The starting design is a 116-residue nanobody (VHH) modelled against a BRCT domain of mouse PAX-interacting protein 1.

Target sequence: PGGKPCSQHIISVTGFVDNDRDDLKLMAYLAGAKYTGYLCRSNTVLICKEPSGLKYEKAKEWRIPCVNAQWLGDILLGNFEALRQVQYS

Starting design: QVQLQESGGGLVQAGGSLRLSCVASGRSISRDAMVWFRQAPGKERKFVAAIDDNGTDYAESVKGRFTISRDNAKNTVHLQMNSLKPEDTAVYYCHSVDDRTDPEYWGKGTQVTVSS

This is the structural model for those sequences.
Amino acid sequence: PGGKPCSQHIISVTGFVDNDRDDLKLMAYLAGAKYTGYLCRSNTVLICKEPSGLKYEKAKEWRIPCVNAQWLGDILLGNFEALRQVQYS
Amino acid sequence: QVQLQESGGGLVQAGGSLRLSCVASGRSISRDAMVWFRQAPGKERKFVAAIDDNGTDYAESVKGRFTISRDNAKNTVHLQMNSLKPEDTAVYYCHSVDDRTDPEYWGKGTQVTVSS
């Protein structure tokens, strides 16, 4: 309720288009996170379809954790151990 | 090819107002995240304001003074800057990120100078 598990997160995504991207925006909202279409230093996590691309390289440079979409899916299903996992760092 | 063109910068007295515009060509920005950044001499580019389908966001230093808006029919994003301070002096850049796999686009910037 209220999307509390990611309430301190500012999520951006890369590699997802159209419906998949819209789904991730909704999932971020349901998890309580703020979502941005851009990446800046204040973002706290980047959800990547692939570990590649300009956003991914900037996230690595800025030491922003990079995860896959299952990270967010697991959190929404109640697997809060996912909050401690980084899959592309 | 995609181009972002800023306009509306200039010299203004403290307490004054300016309205920046960014016109996009080469693609529609209707689904993009549109962002204003600014860069003072010798400093990193800093986030100012953003607008996307879900709403707007602002840096704390400009909340209540600046307003971002978007006119999709004109493929334009605006930044209304009120109660300007000398600290707002910078080159202001328009930035877009499309809803695909992250082509990023930047304008060339427009200078805003706020005199005391």
């Amino acid at each position: 309720p209220g999307g509390k598990p990611c309430s301190q997160h500012i999520i951006s995504v890369t590699g997802f288009v159209d419906n998949d991207r819209d789904d991730l925006k909704l999932m971020a909202y349901l998890a309580g996170a703020k979502y941005t279409g851009y990446l800046c230093r204040s973002n706290t996590v980047l959800i990547c379809k692939e570990p590649s691309g300009l956003k991914y390289e900037k996230a690595k440079e800025w030491r922003i954790p990079c995860v896959n979409a299952q990270w967010l899916g697991d959190i929404l299903l109640g697997n809060f151990e996912a909050l401690r996992q980084v899959q592309y760092s | 090819q995609v181009q972002l063109q800023e306009s509306g910068g200039g010299l203004v007295q403290a307490g004054g107002s300016l309205r920046l515009s960014c016109v996009a060509s080469g693609r529609s920005i209707s689904r993009d995240a549109m962002v204003w950044f600014r860069q003072a001499p010798g400093k990193e580019r800093k986030f100012v304001a953003a607008i996307d389908d879900n709403g707007t966001d602002y840096a704390e230093s400009v909340k209540g003074r600046f307003t971002i808006s978007r006119d999709n029919a004109k493929n334009t994003v605006h930044l209304q800057m009120n109660s300007l301070k000398p600290e707002d002096t910078a080159v202001y850049y328009c930035h877009s990120v499309d809803d695909r796999t992250d082509p990023e686009y930047w304008g060339k910037g427009t200078q805003v100078t706020v005199s005391s």

All structures and outcomes here come from computation, not experiment. Numbering is sequential along each chain rather than by an antibody scheme.

Binder V35 (CDR1), F47 (framework), A50 (CDR2) and V97 (CDR3) gather around target Y38. Binder E44, D57 and D102 form salt bridges with target R41, K34 and K55, respectively, and D102 also hydrogen-bonds to target T14. Each trial mutates the best design so far, called the template, and is compared with it.

## Trial 1: D98Y/R100Y

In CDR3, D98 grazes target R21, and R100 grazes target F16, V17 and R21. With D98Y/R100Y in place, predicted binding is weaker than for the template. The variant cannot be placed reliably on the target. Two aromatic rings may be too bulky here, though neither mutation is tested alone.

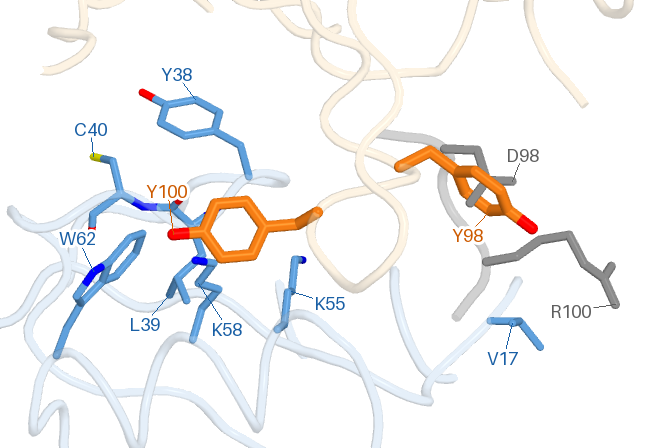
D98Y/R100Y overlaid on the template's pose, with old side chains in gray, new ones in orange and target residues, including V17, Y38 and K55, in blue. These views use one predicted model apiece and draw its polar contacts as dashes; the text counts only contacts that most of the models share.

## Trial 2: E104S

E104 in CDR3 lightly contacts target L54 and K55. For binding the target, E104S is predicted to make the binder inferior to the template. No dependable pose emerges, but the lost negative charge may have complemented target K55 even without a salt bridge.

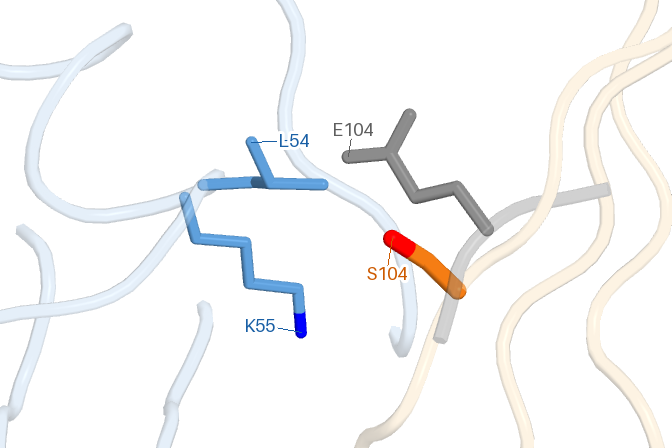
E104S beside target L54 and K55.

## Trial 3: R31S/V97R

R31 in CDR1 has no lasting target contact, while V97 rests against target G37 and Y38. In the R31S/V97R variant, the modelled interaction is weakened, and its geometry is uncertain. A long, charged arginine plausibly fits poorly beside the target's Y38 ring, although R31S could also contribute.

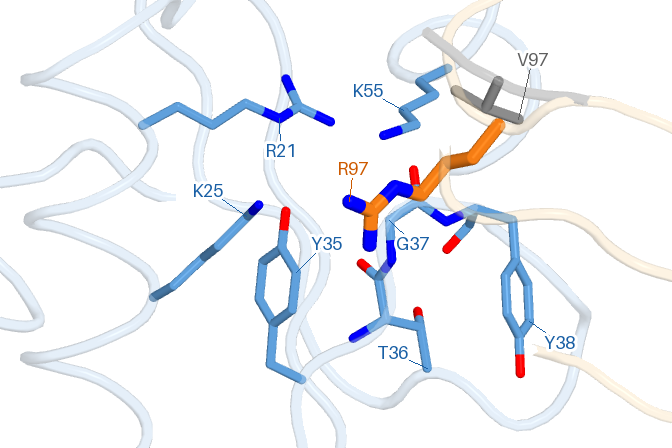
V97R overlaid on the template's pose near target R21, G37 and Y38.

## Trial 4: V97I/T101M

V97 lies against target G37 and Y38, and T101, also in CDR3, brushes target V17. Carrying V97I/T101M, the binder forms a predicted interaction weaker than the template's. There is no trustworthy pose to explain this. Both side chains grow, so crowding is one possibility.

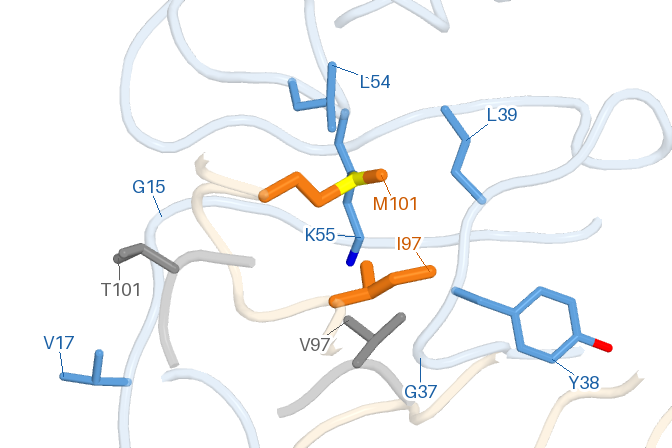
V97I/T101M with target V17, G37 and Y38.

## Trial 5: D52N/D99Y

D52N/D99Y replaces two aspartates with marginal contacts, D52 in CDR2 with target Y35 and D99 in CDR3 with target R21. What follows for predicted binding is impairment. The new contacts are unresolved, so the cost of losing negative charge cannot be separated from that of adding a ring.

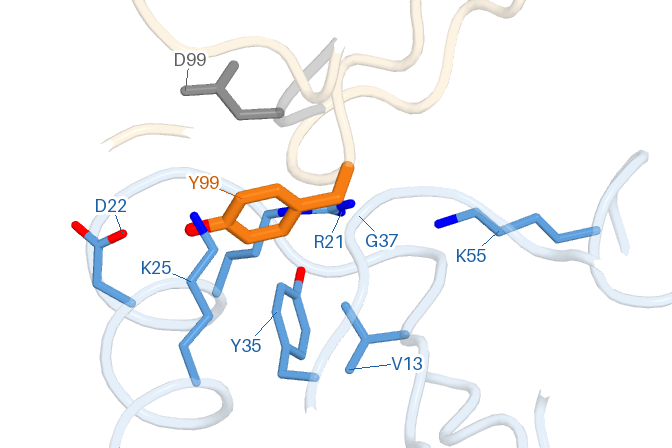
D99Y overlaid on the template's pose near target R21, D22 and K25.

## Trial 6: V35K

Binder V35 sits against target Y38. V35K is expected to lower affinity, and the starting design remains the template. The variant finds no clear placement, probably because a charged lysine is costly to bury where a compact, nonpolar side chain met the ring.

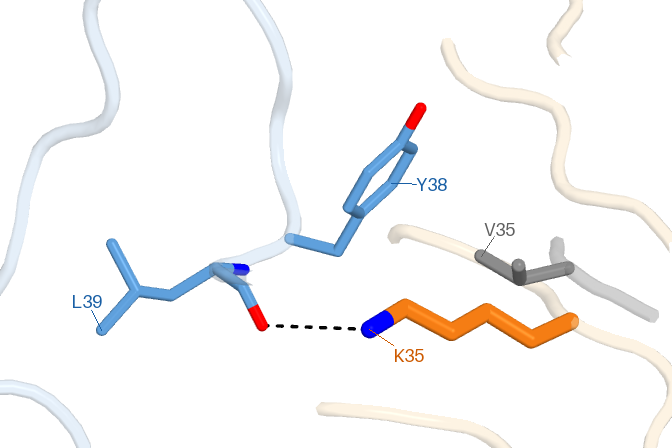
V35K beside target Y38 and L39.

## Trial 7: D52E/N54Q

Both mutations lengthen a CDR2 side chain by one methylene, where D52 and N54 only skim target Y35. With D52E/N54Q in place, predicted binding is far stronger, and this variant becomes the template.

E52 now lies against target T36 and Y38 and hydrogen-bonds to the backbone of target G37. Q54 hydrogen-bonds to the backbone of target Y35. The extra reach seems to bring the same functional groups within bonding distance of this target loop, though each mutation's share of the gain is unknown.

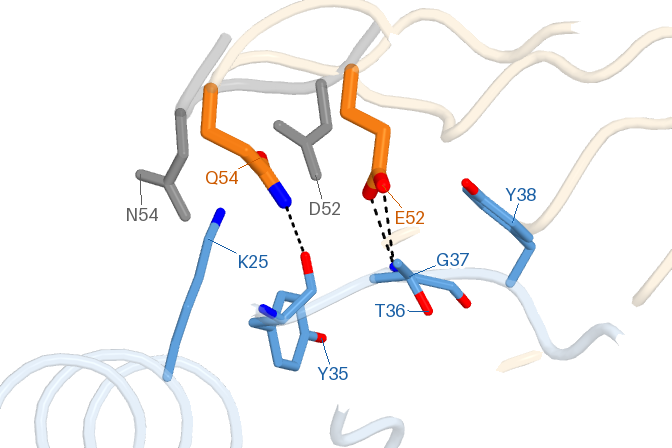
D52E/N54Q with target K25 and the stretch from Y35 to Y38.

## Trial 8: A50N/D102E

A50 touches target Y38, while D102 hydrogen-bonds to target T14 and pairs with target K55. In predicted binding, A50N/D102E makes the binder far inferior to the template.

N50 still touches the ring, and E102 keeps its partners while also bonding to target R21 and the G15 backbone. Elsewhere, binder F47 loses target C40, and binder E52 loses its packing against target Y38. Binder D53 gains a salt bridge to target K25 but approaches the like-charged target D22. A larger, polar residue at 50 may disturb the fit around the ring, outweighing the added bonds, but neither mutation is isolated.

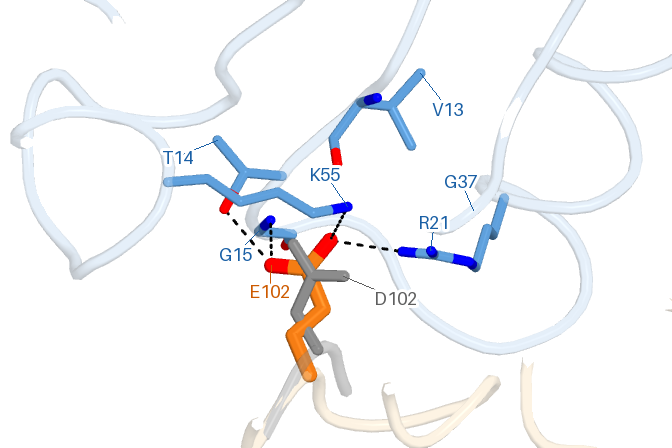
D102E among target T14, G15, R21 and K55.

## Trial 9: Q54T/R100K

Q54 bonds to the backbone of target Y35, and R100 in this template forms a salt bridge with target D18. In the Q54T/R100K variant, the predicted interaction is roughly preserved, and the template stays. T54 has no steady partner, while K100 makes a backbone-to-backbone hydrogen bond with target D18 and a salt bridge with target D22. A loss and a gain may cancel, or both may matter little.

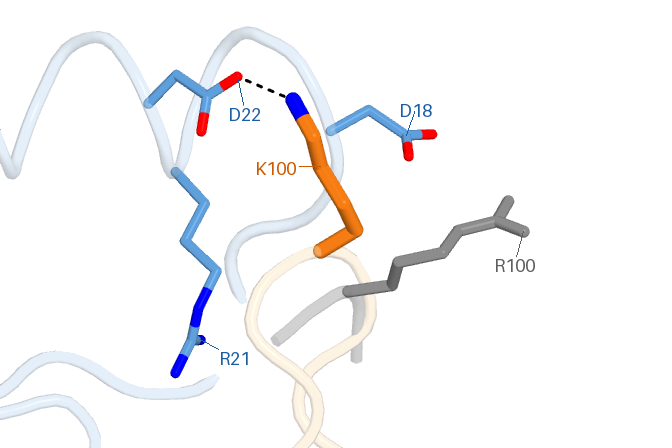
R100K with target D18, R21 and D22.

## Trial 10: A50V

The methyl group of binder A50 meets target Y38. Carrying A50V, the binder forms a far weaker computed interaction than the template does, with no reliable pose. Valine is still nonpolar, so size is the likely problem, a reading that also fits A50N/D102E.

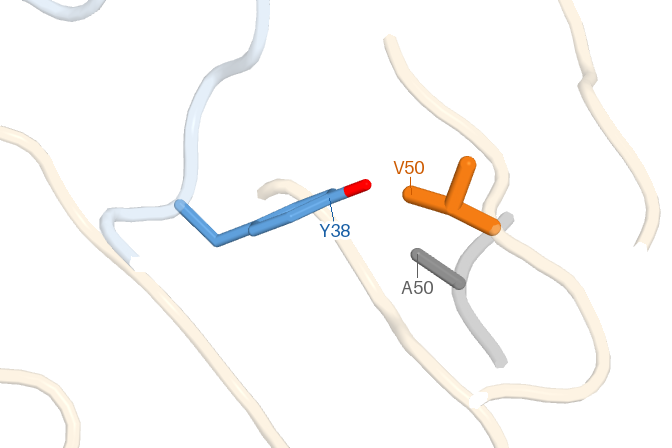
A50V beside target Y38.

## Trial 11: V35A/R100Y

V35A/R100Y alters the valine against target Y38 and the arginine paired with target D18. The predicted result is a large impairment of binding. A35 no longer holds a target contact. Y100 leans on target D18 and bonds to it backbone to backbone, but cannot form a salt bridge. The lost packing, the lost charge or both could be responsible.

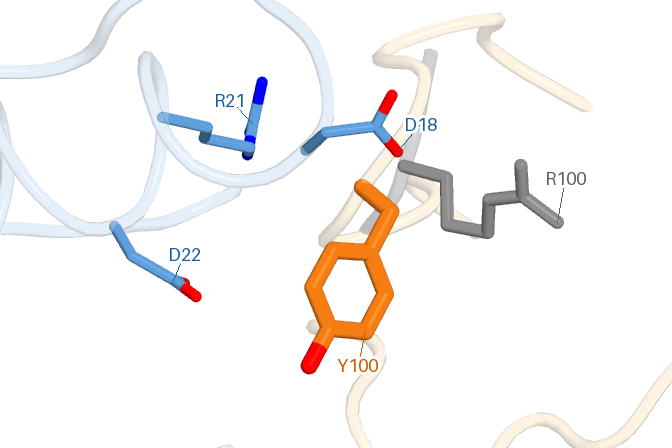
R100Y with target D18, R21 and D22.

## Trial 12: D99S/P103A

In CDR3, D99 hydrogen-bonds through its backbone to target R21, and P103 has no persistent target contact. D99S/P103A is expected to raise affinity, and both mutations join the template.

S99 keeps the backbone bond, A103 still lacks a partner, and binder Q54 gains a hydrogen bond to target K25. Contacts at the mutated positions do not explain the gain. Removing a charge and a rigid proline may let the loop settle differently.

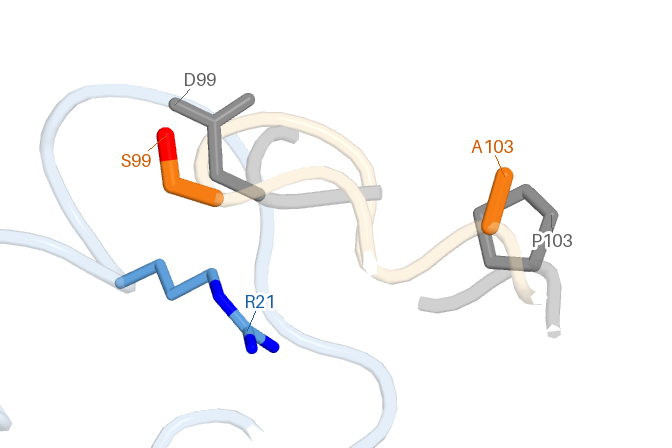
D99S/P103A with target R21.

## Trial 13: V97A

V97 is still in contact with target G37 and Y38. With V97A in place, predicted binding is stronger than for the template, so the mutation is carried forward.

A97 only just reaches target G37, but its neighbors gain contacts. Binder R100 hydrogen-bonds to target N19, and binder T101 meets target V17 and makes a backbone hydrogen bond to target R21. Binder D102 gives up its packing against target R21 and its salt bridge to target K55. A smaller residue may let CDR3 seat more closely, consistent with the poorer predictions for variants carrying arginine or isoleucine here.

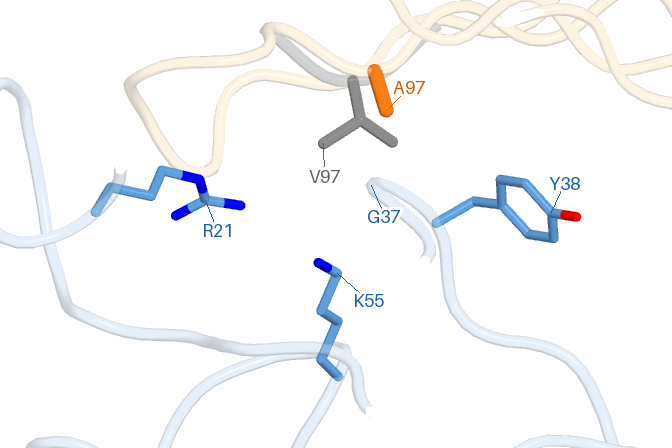
V97A with target R21, G37, Y38 and K55.

## Trial 14: E52H

E52 lies along target T36 and Y38 and bonds to the target's G37 backbone. In terms of predicted binding, E52H makes the binder far inferior to the template. Its placement becomes uncertain. A rigid imidazole ring probably cannot reproduce the reach and hydrogen-bond geometry of glutamate.

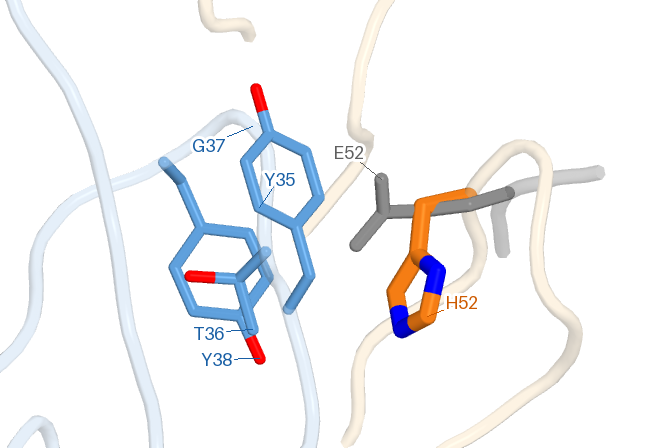
E52H beside target Y35, T36, G37 and Y38.

## Trial 15: V35A/D102R

V35 contacts target Y38, while D102 now hydrogen-bonds to target T14 and the G15 backbone and forms a salt bridge with target R21. In the V35A/D102R variant, the modelled interaction is greatly weakened, without a well-defined pose. Arginine would likely repel target R21, but V35A, present in trial 11 too, may share the blame.

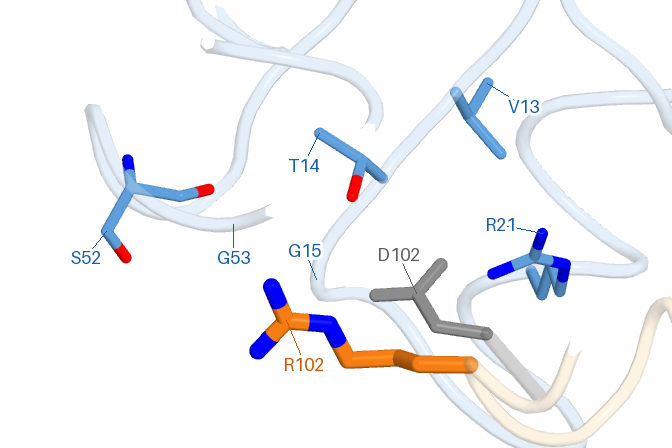
D102R overlaid on the template's pose near target T14, G15 and R21.

## Trial 16: S99E/D102F

S99 bonds through its backbone to target R21, and D102 engages target T14, G15 and R21. Carrying S99E/D102F, the binder is predicted to interact far more weakly than the template. The new contacts cannot be assigned. Phenylalanine lacks aspartate's polar group, and glutamate returns a negative charge to position 99, so either could contribute.

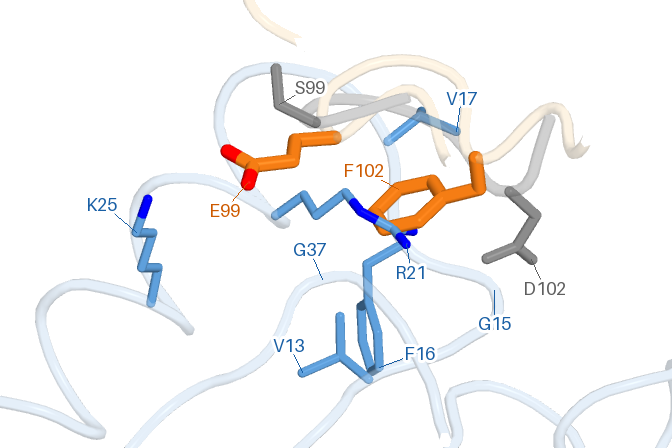
S99E/D102F overlaid on the template's pose near target G15, V17 and R21.

## Trial 17: D102F

D102F alone replaces the aspartate held by target T14, G15 and R21. What follows for predicted binding is severe impairment, again with no settled pose. This mutation is thus enough for a large loss without S99E, probably because it puts a bulky, nonpolar ring among hydrogen-bond donors and a positive charge.

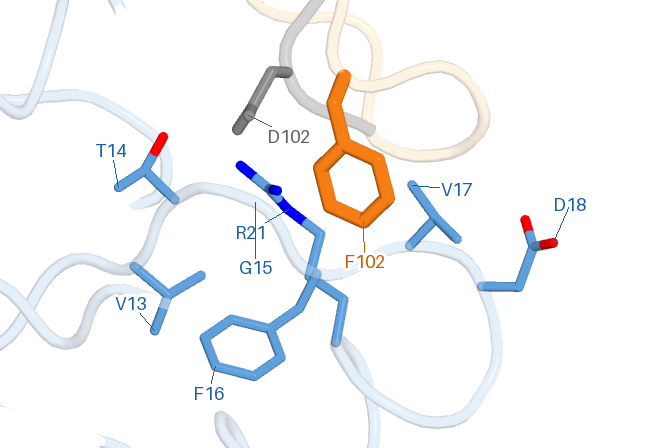
D102F overlaid on the template's pose near target T14, G15 and R21.

## The resulting design

The best design overall is the template from trial 13, carrying D52E/N54Q/V97A/D99S/P103A. It is predicted to bind far better than the starting design, and its interface is modelled with confidence.

Final sequence: QVQLQESGGGLVQAGGSLRLSCVASGRSISRDAMVWFRQAPGKERKFVAAIEDQGTDYAESVKGRFTISRDNAKNTVHLQMNSLKPEDTAVYYCHSADSRTDAEYWGKGTQVTVSS

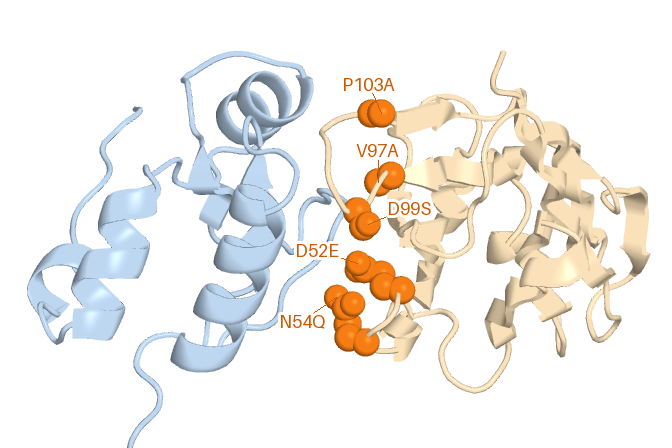
The whole final complex, with the target in pale blue, the binder in pale orange and side chains that differ from the start as orange spheres.

## What this target wants

The predictions favor a snug, nonpolar seat for target Y38, built from binder V35, F47 and A50, with a small alanine nearby at 97. In CDR2, they favor polar side chains long enough to reach the target backbone at G37 and Y35. Glutamate suits position 52, while the case for glutamine at 54 is less firm, since Q54T/R100K changes little.

In CDR3, they favor aspartate at 102, facing target T14, G15 and R21, and the pair S99 and A103. A positive residue at 100 appears to suit target D18 and D22, and the binder backbone from 99 to 101 bonds to target D18 and R21. Binder E44 and D57 keep their salt bridges to target R41 and K34, though they, like F47, are untested.

The clearest things to avoid, each predicted to weaken binding on its own, are lysine at 35, added bulk at 50, histidine at 52, phenylalanine at 102 and serine in place of the glutamate at 104. Alanine at 35, larger residues at 97 and tyrosines at 98 to 100 also look unfavorable, but that evidence comes only from paired mutations.